The starting design is a nanobody that reaches its target with all three CDR loops. The target is a dynein light chain from the tapeworm order Cyclophyllidea, and the sequence shown may be just one domain of it.

Target sequence: MSLQKLKIDCEEGLLDTAIEAARKALSQSDSNRSRASYVRRVMDEKYGQAWCCVVGRDFGSELPYLPNHFAFFTVDNVSFLVCKSSENVIT

Starting nanobody: QVQLVESGGGLVQPRGSLRLSCAASGFTETYYFFSWYRQAPGKEREMVSTISVDDGSANYSDSVKGRFTISRDNAKNTVYLHMNSLKPEDTAVYYCNAFGLRSSPWGQGTQVTVSS

Folding the sequences together gives this model.
């Protein structure tokens, strides 16, 4: 498995949690939507709401996020963008 | 922890069909994926198929693609494995697995035997 860190603005423990959630999502599903849902819920559970997760191979993004709550990385050529954008959930 | 009870296994002739069921009850957390694994004597347990609770998407091992179908009935909390065109190499104990945030419990297994 390869890991590439693209943009990190978070503490190491938070990053480790996001990467581990990403690895688990990859082992369980081929659906990027399902992968994103799983990772987001892991982050909400451990660090409080509200987290966002985008999963894919080729995308551009421009997202405001709370300082120290952003991780963008690739595992096995699948990119995971994980950030906390608000203290409140809008679904 | 959730209880998973497999059923529907048995003895079947080659090119026959079976439907396995995995009934889930006693949920203590949300589970995001349900899977079927199998283990033949002397071999490692291997993934057969997985279904995502979120959007119903499914994936299959190469050895069963086109022959097996996983499905889920949300109202009954039951996951199915529809097995067609069965081969002697499909002989194994089939296990149901649920994958959550904190736990990944297994059922007790159901035996499928395809006569040679």
């Amino acid at each position: 498995m390869s890991l590439q860190k693209l943009k990190i603005d978070c503490e190491e423990g938070l990053l480790d949690t996001a990467i581990e959630a990403a690895r688990k999502a990859l082992s369980q599903s081929d659906s990027n939507r399902s992968r994103a849902s799983y990772v987001r819920r892991v982050m909400d559970e451990k660090y409080g709401q509200a987290w966002c997760c985008v999963v894919g191979r080729d995308f551009g993004s421009e997202l405001p996020y709370l300082p120290n709550h952003f991780a963008f990385f690739t595992v096995d050529n699948v990119s995971f963008l994980v950030c906390k954008s608000s203290e409140n959930v809008i679904t | 922890q959730v209880q998973l009870v497999e059923s529907g296994g048995g003895l079947v002739q080659p090119r026959g069909s079976l439907r396995l069921s995995c009934a889930a009850s006693g949920f203590t957390e949300t589970y995001y994926f349900f899977s079927w694994y199998r283990q033949a004597p002397g071999k490692e347990r291997e993934m057969v198929s997985t279904i995502s609770v979120d959007d119903g998407s499914a994936n299959y091992s190469d050895s069963v693609k086109g022959r097996f179908t996983i499905s889920r009935d949300n109202a009954k909390n039951t996951v199915y494995l529809h097995m067609n065109s069965l081969k002697p190499e499909d002989t194994a104990v089939y296990y149901c697995n649920a994958f959550g945030l904190r736990s990944s419990p297994w059922g007790q297994g159901t035996q499928v035997t395809v006569s040679s």

Residues are numbered sequentially along each chain, not by an antibody numbering scheme. Every structure and outcome here is a computed prediction, and none has been measured.

The nanobody sits across two target helices and the short loop, Ser29 to Ser31, that joins them. From CDR1, Tyr32 and Phe33 lie against the target's Tyr38, with Tyr32 also meeting Arg41. From CDR2, Ser52 and Asp55 hydrogen bond to the target's Ser34, Asp54 pairs with its Arg33, and Asn59 rests on its Asp30. From CDR3, Phe99 and Leu101 add more cover around Tyr38, while Arg102 forms a salt bridge with the target's Glu45. This is the first working design, and each round is compared with the working design of the moment.

## Round 1: Asn59Lys

The substitution Asn59Lys, in CDR2, is predicted to improve binding. Asparagine only leans on the target's Asp30, whereas lysine lies along Ser29 and Asp30 and hydrogen bonds to the backbone of Leu26 and Ser27. Those last residues are near the end of a helix, where exposed carbonyl oxygens suit a positive amino group, which probably explains the gain. Lys59 joins the working design.

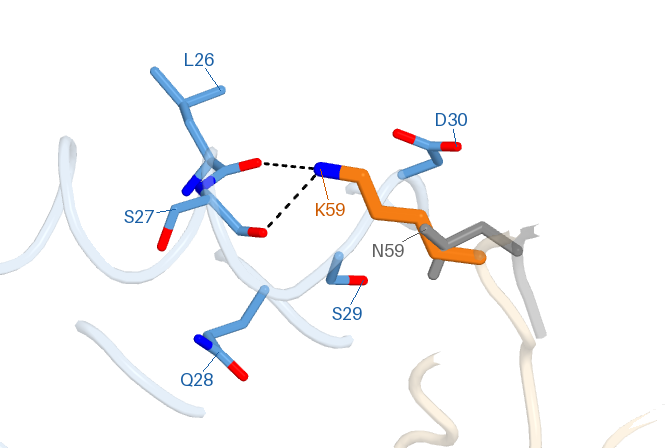
Asn59Lys beside target residues Leu26 to Asp30, with the old side chain in gray, the new one in orange and the target's residues in blue. In every panel, a dashed line is a polar contact in that particular model; the text follows the consensus of the predictions, so the two can differ.

## Round 2: Lys59Arg and Gly100Ser

With Lys59Arg and the CDR3 substitution Gly100Ser together, the design ranks far worse. Arginine keeps the hydrogen bond to the target's Ser27 and forms a salt bridge with Asp30, but loses Leu26 and Ser29. Ser100, like the glycine before it, only grazes the target's Tyr38. Arginine's broad tip may fit the helix end less well, or the loop may need glycine's flexibility. Neither change is kept.

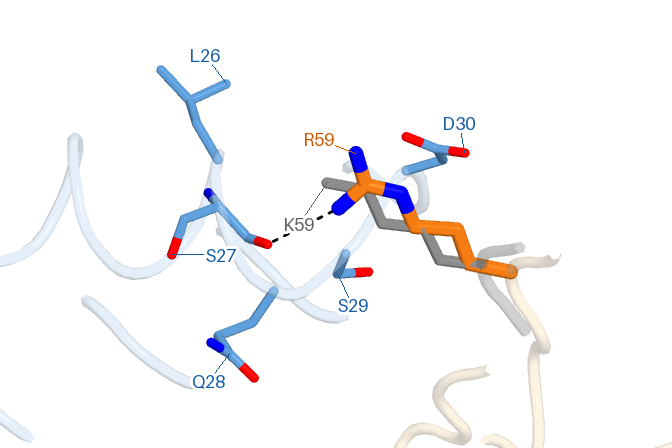
Lys59Arg, shown with target residues Leu26 to Asp30.

## Round 3: Thr50Tyr

Thr50Tyr, in CDR2, is expected to give a much weaker binder. The small threonine sits just within reach of the target's Gln28, and with tyrosine there the complex can no longer be modelled reliably. A large ring may simply have no room, though there are no dependable new contacts to confirm it.

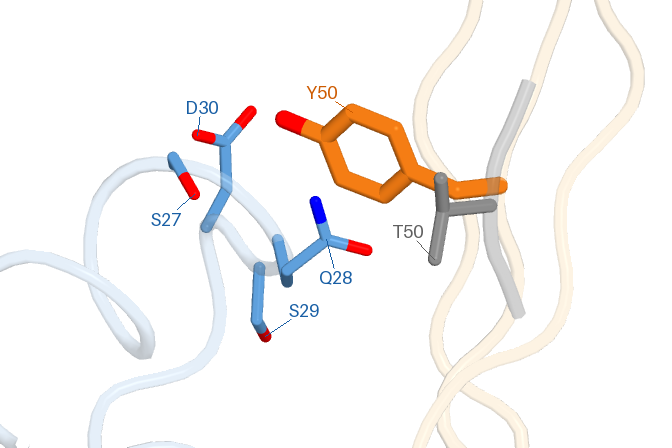
Thr50Tyr and the target's Ser27, Gln28, Ser29 and Asp30.

## Round 4: Phe99Leu

Phe99Leu, in CDR3, leaves predicted binding about the same. Leucine touches the same target residues as phenylalanine: Lys24, Gln28 and Tyr38. Nearby, the binder's Ser35 gains a hydrogen bond to Gln28 and its Thr50 settles against that residue, with no net benefit. An aromatic ring appears unnecessary here, but the working design keeps Phe99.

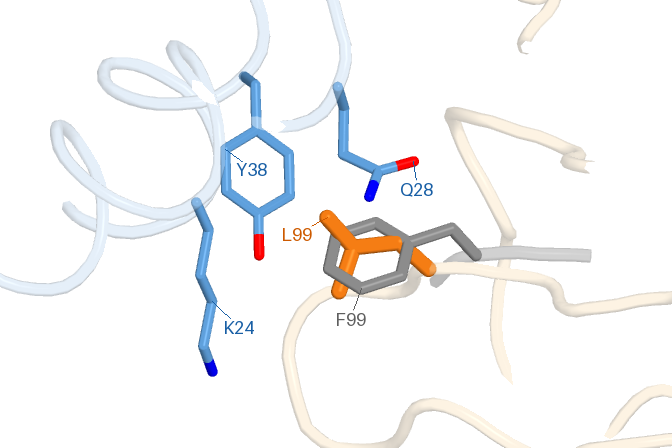
Phe99Leu among the target's Lys24, Gln28 and Tyr38.

## Round 5: Thr50Asp

Thr50Asp is predicted to impair binding severely. Threonine's light touch on the target's Gln28 gives way to a complex with no trustworthy placement. Aspartate is small, so bulk cannot explain both results at this position. Perhaps the site is too enclosed for either a ring or a charge, or threonine's branched shape supports the nanobody's own fold. Thr50 stays.

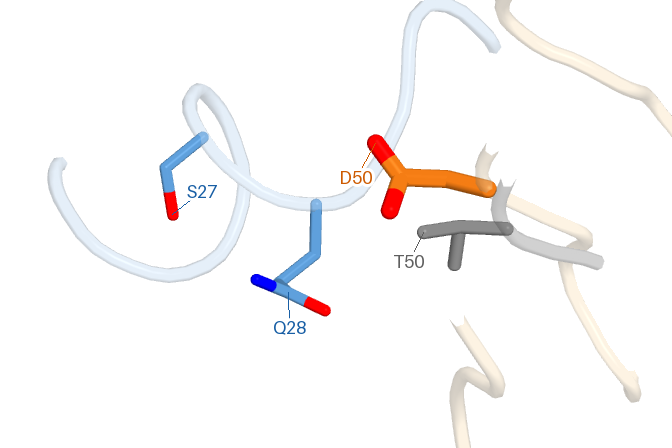
Thr50Asp next to the target's Ser27 and Gln28.

## Round 6: Ser52Val and Lys59Arg

Combining Ser52Val with Lys59Arg gives a design that ranks far worse. Before the change, Ser52 hydrogen bonds to the target's Ser34 and Lys59 holds the helix end. Afterwards, the binding arrangement is too uncertain to read. Valine has no hydroxyl to offer Ser34, a plausible cost, but Arg59 has now appeared in two poor variants and could be responsible too. Both are dropped.

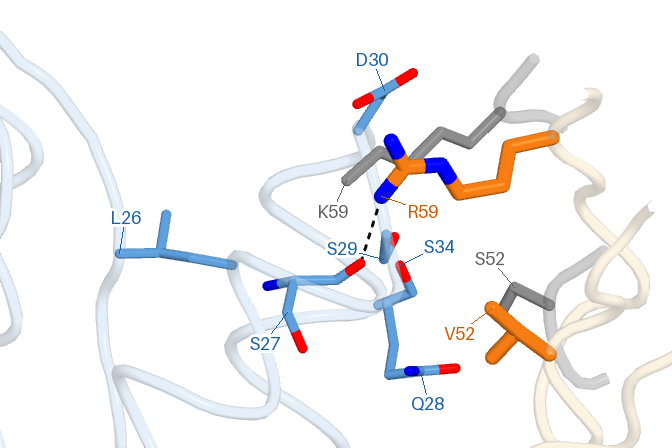
Ser52Val and Lys59Arg, with the target's Leu26 to Asp30 and Ser34.

## Round 7: Phe99Gly and Arg102Gly

The CDR3 pair Phe99Gly and Arg102Gly is expected to make a far weaker binder. Gly99 gives up the target's Gln28 and Tyr38 and scarcely reaches Lys24, while Gly102 loses the salt bridge to Glu45. Extra glycines may also make the loop floppier. Any of these effects could contribute, and the working design is unchanged.

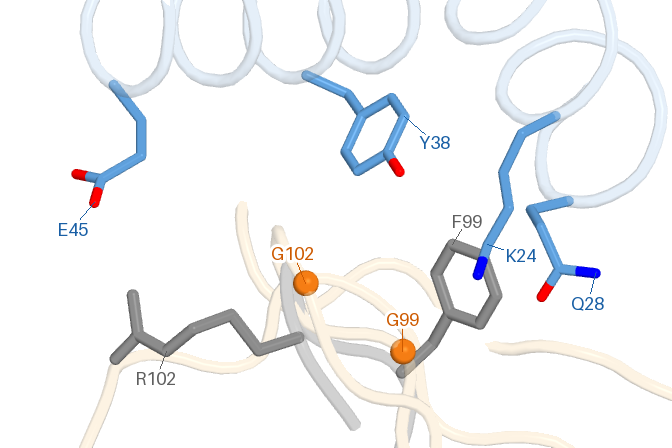
Phe99Gly and Arg102Gly, with the target's Lys24, Gln28, Tyr38 and Glu45.

## Round 8: Tyr32Asp

With Tyr32Asp in CDR1, the design ranks better. Tyrosine lies against the target's Tyr38 and Arg41. Aspartate keeps the Tyr38 contact and makes a salt bridge with Arg41, and the binder's Thr30 now meets that arginine as well, hydrogen bonding through its backbone. A complementary charge seems to serve Arg41 better than a ring does. Asp32 is carried forward.

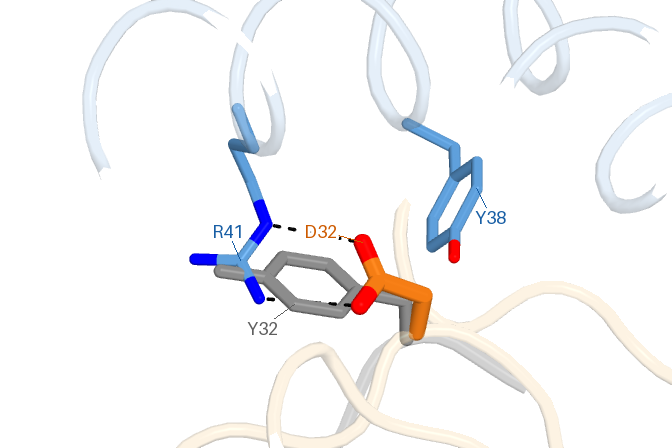
Tyr32Asp facing the target's Tyr38 and Arg41.

## Round 9: Ser57Met

Predicted binding falls sharply with Ser57Met, in CDR2. Serine hovers at the edge of the target's Ser29, Ser31 and Ser34, while methionine makes firmer contact with Ser31. The binder's Asp54 also shifts from resting on the target's Ser37 to hydrogen bonding with it. These changes do not explain so large a drop, although a long, greasy side chain may be ill suited to a patch of serines. Ser57 is retained.

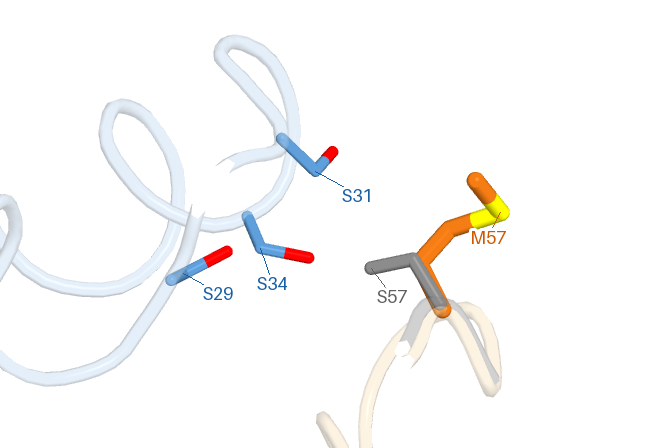
Ser57Met near the target's Ser29, Ser31 and Ser34.

## Round 10: Leu101Arg

Leu101Arg, in CDR3, ranks far worse. In the working design, leucine nestles among the target's Tyr38, Arg41, Val42 and Glu45, and the arginine variant yields no reliable complex. Although Glu45 might look like a partner for arginine, the site probably favors a compact hydrophobic group against Tyr38 and Val42, and Arg41 could repel another positive charge. Leu101 stays.

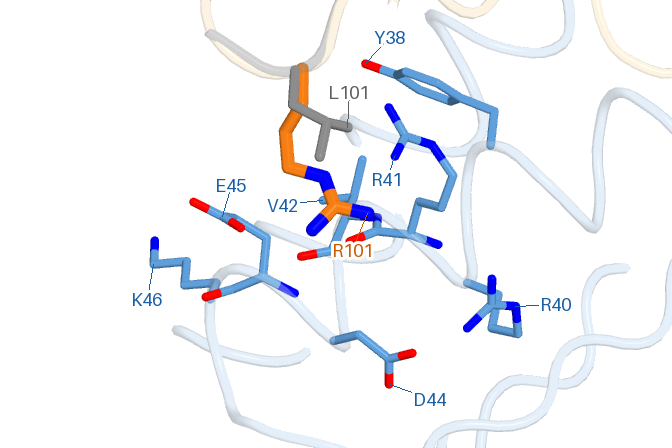
Leu101Arg laid onto the earlier design's pose, with target residues including Tyr38, Arg41, Val42 and Glu45.

## Round 11: Asp54Leu and Phe99Met

Together, Asp54Leu and Phe99Met are predicted to improve binding. Leu54 gives up the salt bridge with the target's Arg33 and the contact with Ser37, but still lies against Arg33. Met99 keeps Gln28 and Tyr38 while letting go of Lys24.

The binder's Ser35 and Thr50 also engage Gln28, though they did so in round 4 without any gain. Leucine may suit the hydrocarbon stretch of Arg33, or flexible methionine may fit its niche better, and this round cannot tell which. Both substitutions enter the working design.

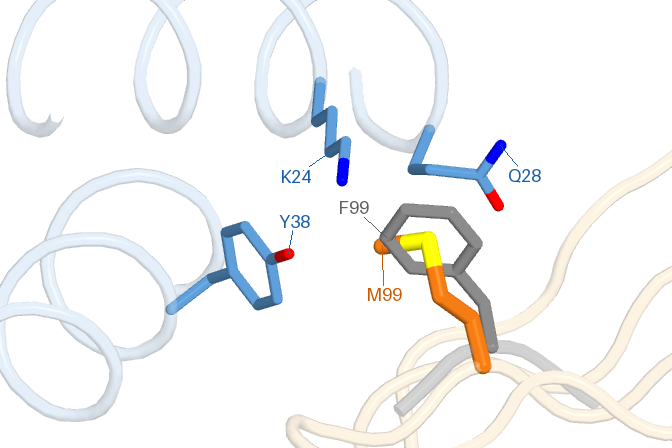
Phe99Met with the target's Lys24, Gln28 and Tyr38.

## Round 12: Asp32Arg

Asp32Arg is expected to produce a weaker binder. Arginine still touches the target's Tyr38, but puts a positive charge beside Arg41 where there had been a salt bridge, and the binder's Thr30 loses its hold on Arg41. New hydrogen bonds from the binder's Tyr37 to Gln28 and from its Gly100 backbone to Tyr38 do not make up the difference. This supports the idea that charge matters here, and Asp32 remains.

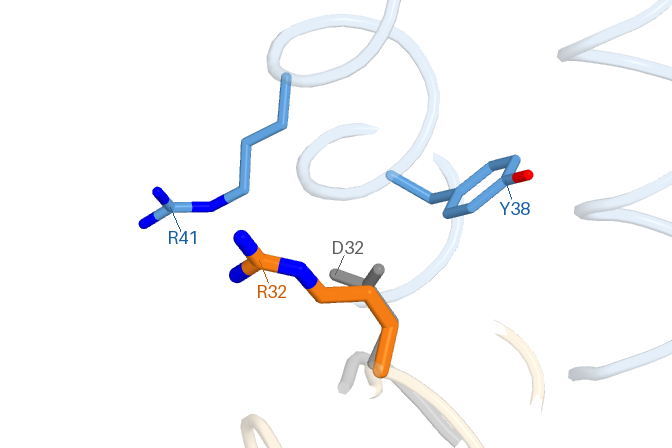
Asp32Arg alongside the target's Tyr38 and Arg41.

## Round 13: Phe33Trp and Lys59Gly

The design carrying Phe33Trp and Lys59Gly ranks far worse. Tryptophan keeps phenylalanine's contacts with the target's Gln28, Ser29 and Tyr38 and extends to Ala25 and Ser34. Glycine loses everything Lys59 provides, which by now includes a salt bridge with Asp30 as well as the backbone hydrogen bonds. That loss is a likely cause, but the larger ring could also be crowding the site. Neither is adopted.

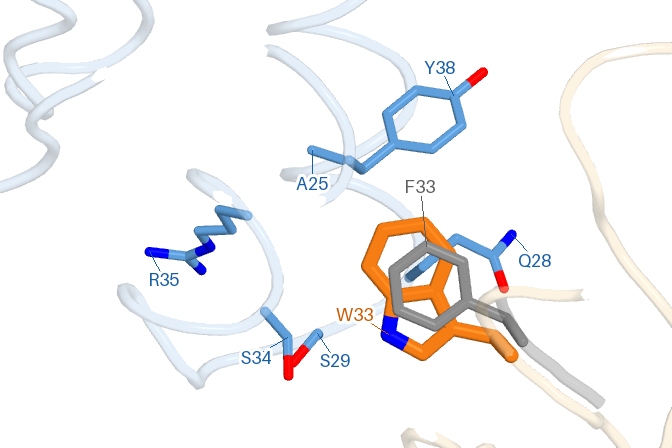
Phe33Trp among target residues including Ala25, Gln28, Ser29, Ser34 and Tyr38.

## Round 14: Ser52His

Ser52His is predicted to impair binding greatly. Histidine preserves the hydrogen bond to the target's Ser34 and presses against that residue. Around it, the binder's Ser57 gains a hydrogen bond to Ser34, while its Asp55 loses the one to Ser31. The contacts alone hardly account for the size of the effect, but a bulkier side chain may disturb this close polar network, as valine may have done in round 6. Ser52 is kept.

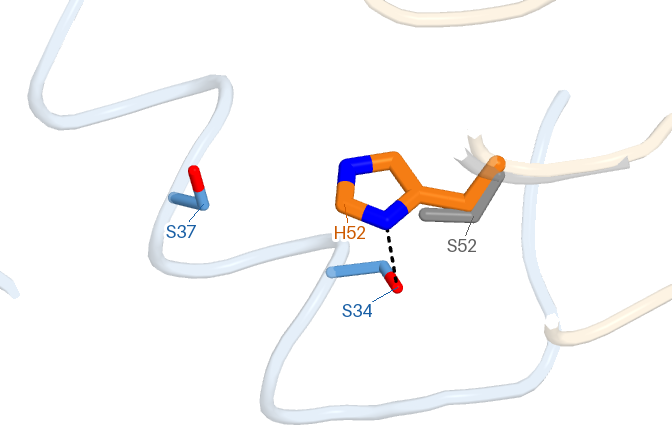
Ser52His beside the target's Ser34 and Ser37.

## Round 15: Lys59Asn and Met99Leu

Pairing Lys59Asn with Met99Leu is expected to give a much weaker binder. Asparagine only brushes the target's Gln28, Ser29 and Asp30, without lysine's hydrogen bonds or salt bridge. Leu99 contacts Gln28 and Tyr38 just as methionine does. Since Lys59 outranked asparagine in round 1 and Leu99 was tolerated in round 4, losing the lysine is the likelier cause. The working design stands.

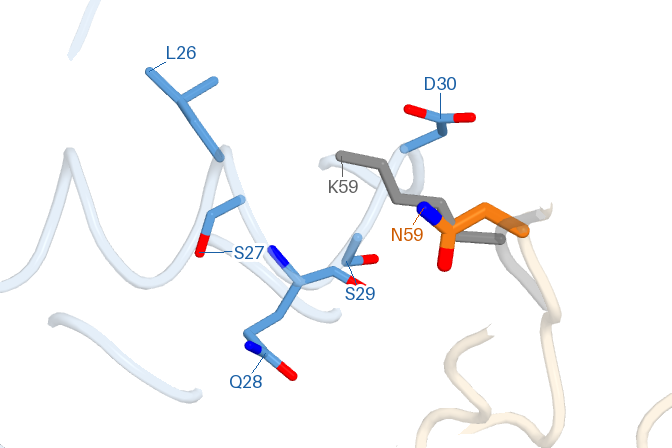
Lys59Asn, shown with target residues Leu26 to Asp30.

## Round 16: Asp32Ile and Arg102Lys

With Asp32Ile and Arg102Lys, the design ranks worse. Isoleucine keeps contact with the target's Tyr38 but cannot pair with Arg41, and the binder's Thr30 again comes away from that arginine. Leu54 also slips from the target's Arg33 to Ser37. Lys102 preserves the salt bridge with Glu45, so suspicion falls mainly on the missing aspartate, though the two changes are not separated. Both are set aside.

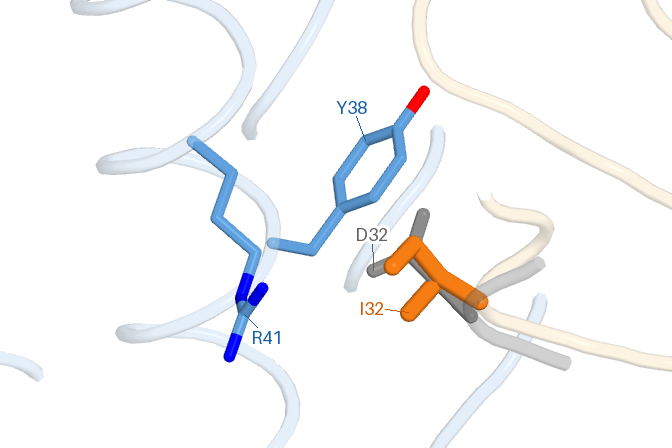
Asp32Ile with the target's Tyr38 and Arg41.

## The final design and what the target wants

The best design overall is the one from round 11, carrying Tyr32Asp, Asp54Leu, Asn59Lys and Phe99Met. It ranks far better than the start, and its interface is predicted with confidence.

Final nanobody: QVQLVESGGGLVQPRGSLRLSCAASGFTETYDFFSWYRQAPGKEREMVSTISVLDGSAKYSDSVKGRFTISRDNAKNTVYLHMNSLKPEDTAVYYCNAMGLRSSPWGQGTQVTVSS

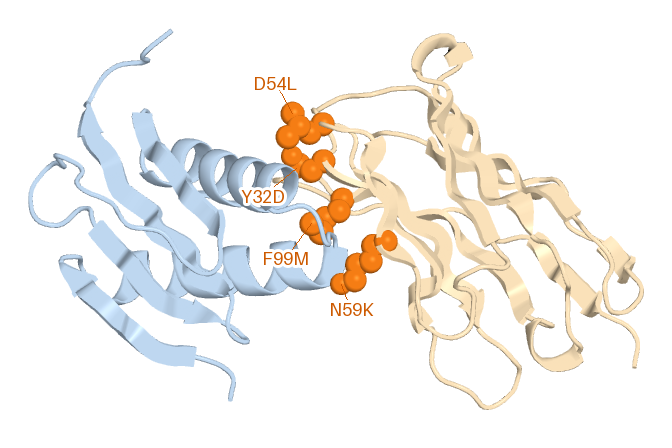
The whole final complex, with the target in pale blue, the binder in pale orange and the side chains that differ from the start as orange spheres.

The predictions favor a hydrophobic center around the target's Tyr38, supplied by the binder's Phe33, Leu101 and a sizeable nonpolar residue at position 99, whether methionine, leucine or phenylalanine. Around that center they favor matched charges: aspartate at 32 for the target's Arg41, a positive residue at 102 for Glu45, and lysine at 59 for Asp30 and the backbone of Leu26 and Ser27. Every variant that replaces this lysine ranks far worse, though always alongside another change. The salt bridge to the target's Arg33 appears dispensable, since Leu54 serves there in the company of Met99.

Near the target's Gln28, Ser31 and Ser34, the predictions favor keeping the binder's small polar residues: Ser35, Thr50, Ser52, Asp55 and Ser57. They argue against added bulk at positions 50, 52 and 57, aspartate at 50, arginine at 32 or 101, and stripping 99 and 102 to glycine together.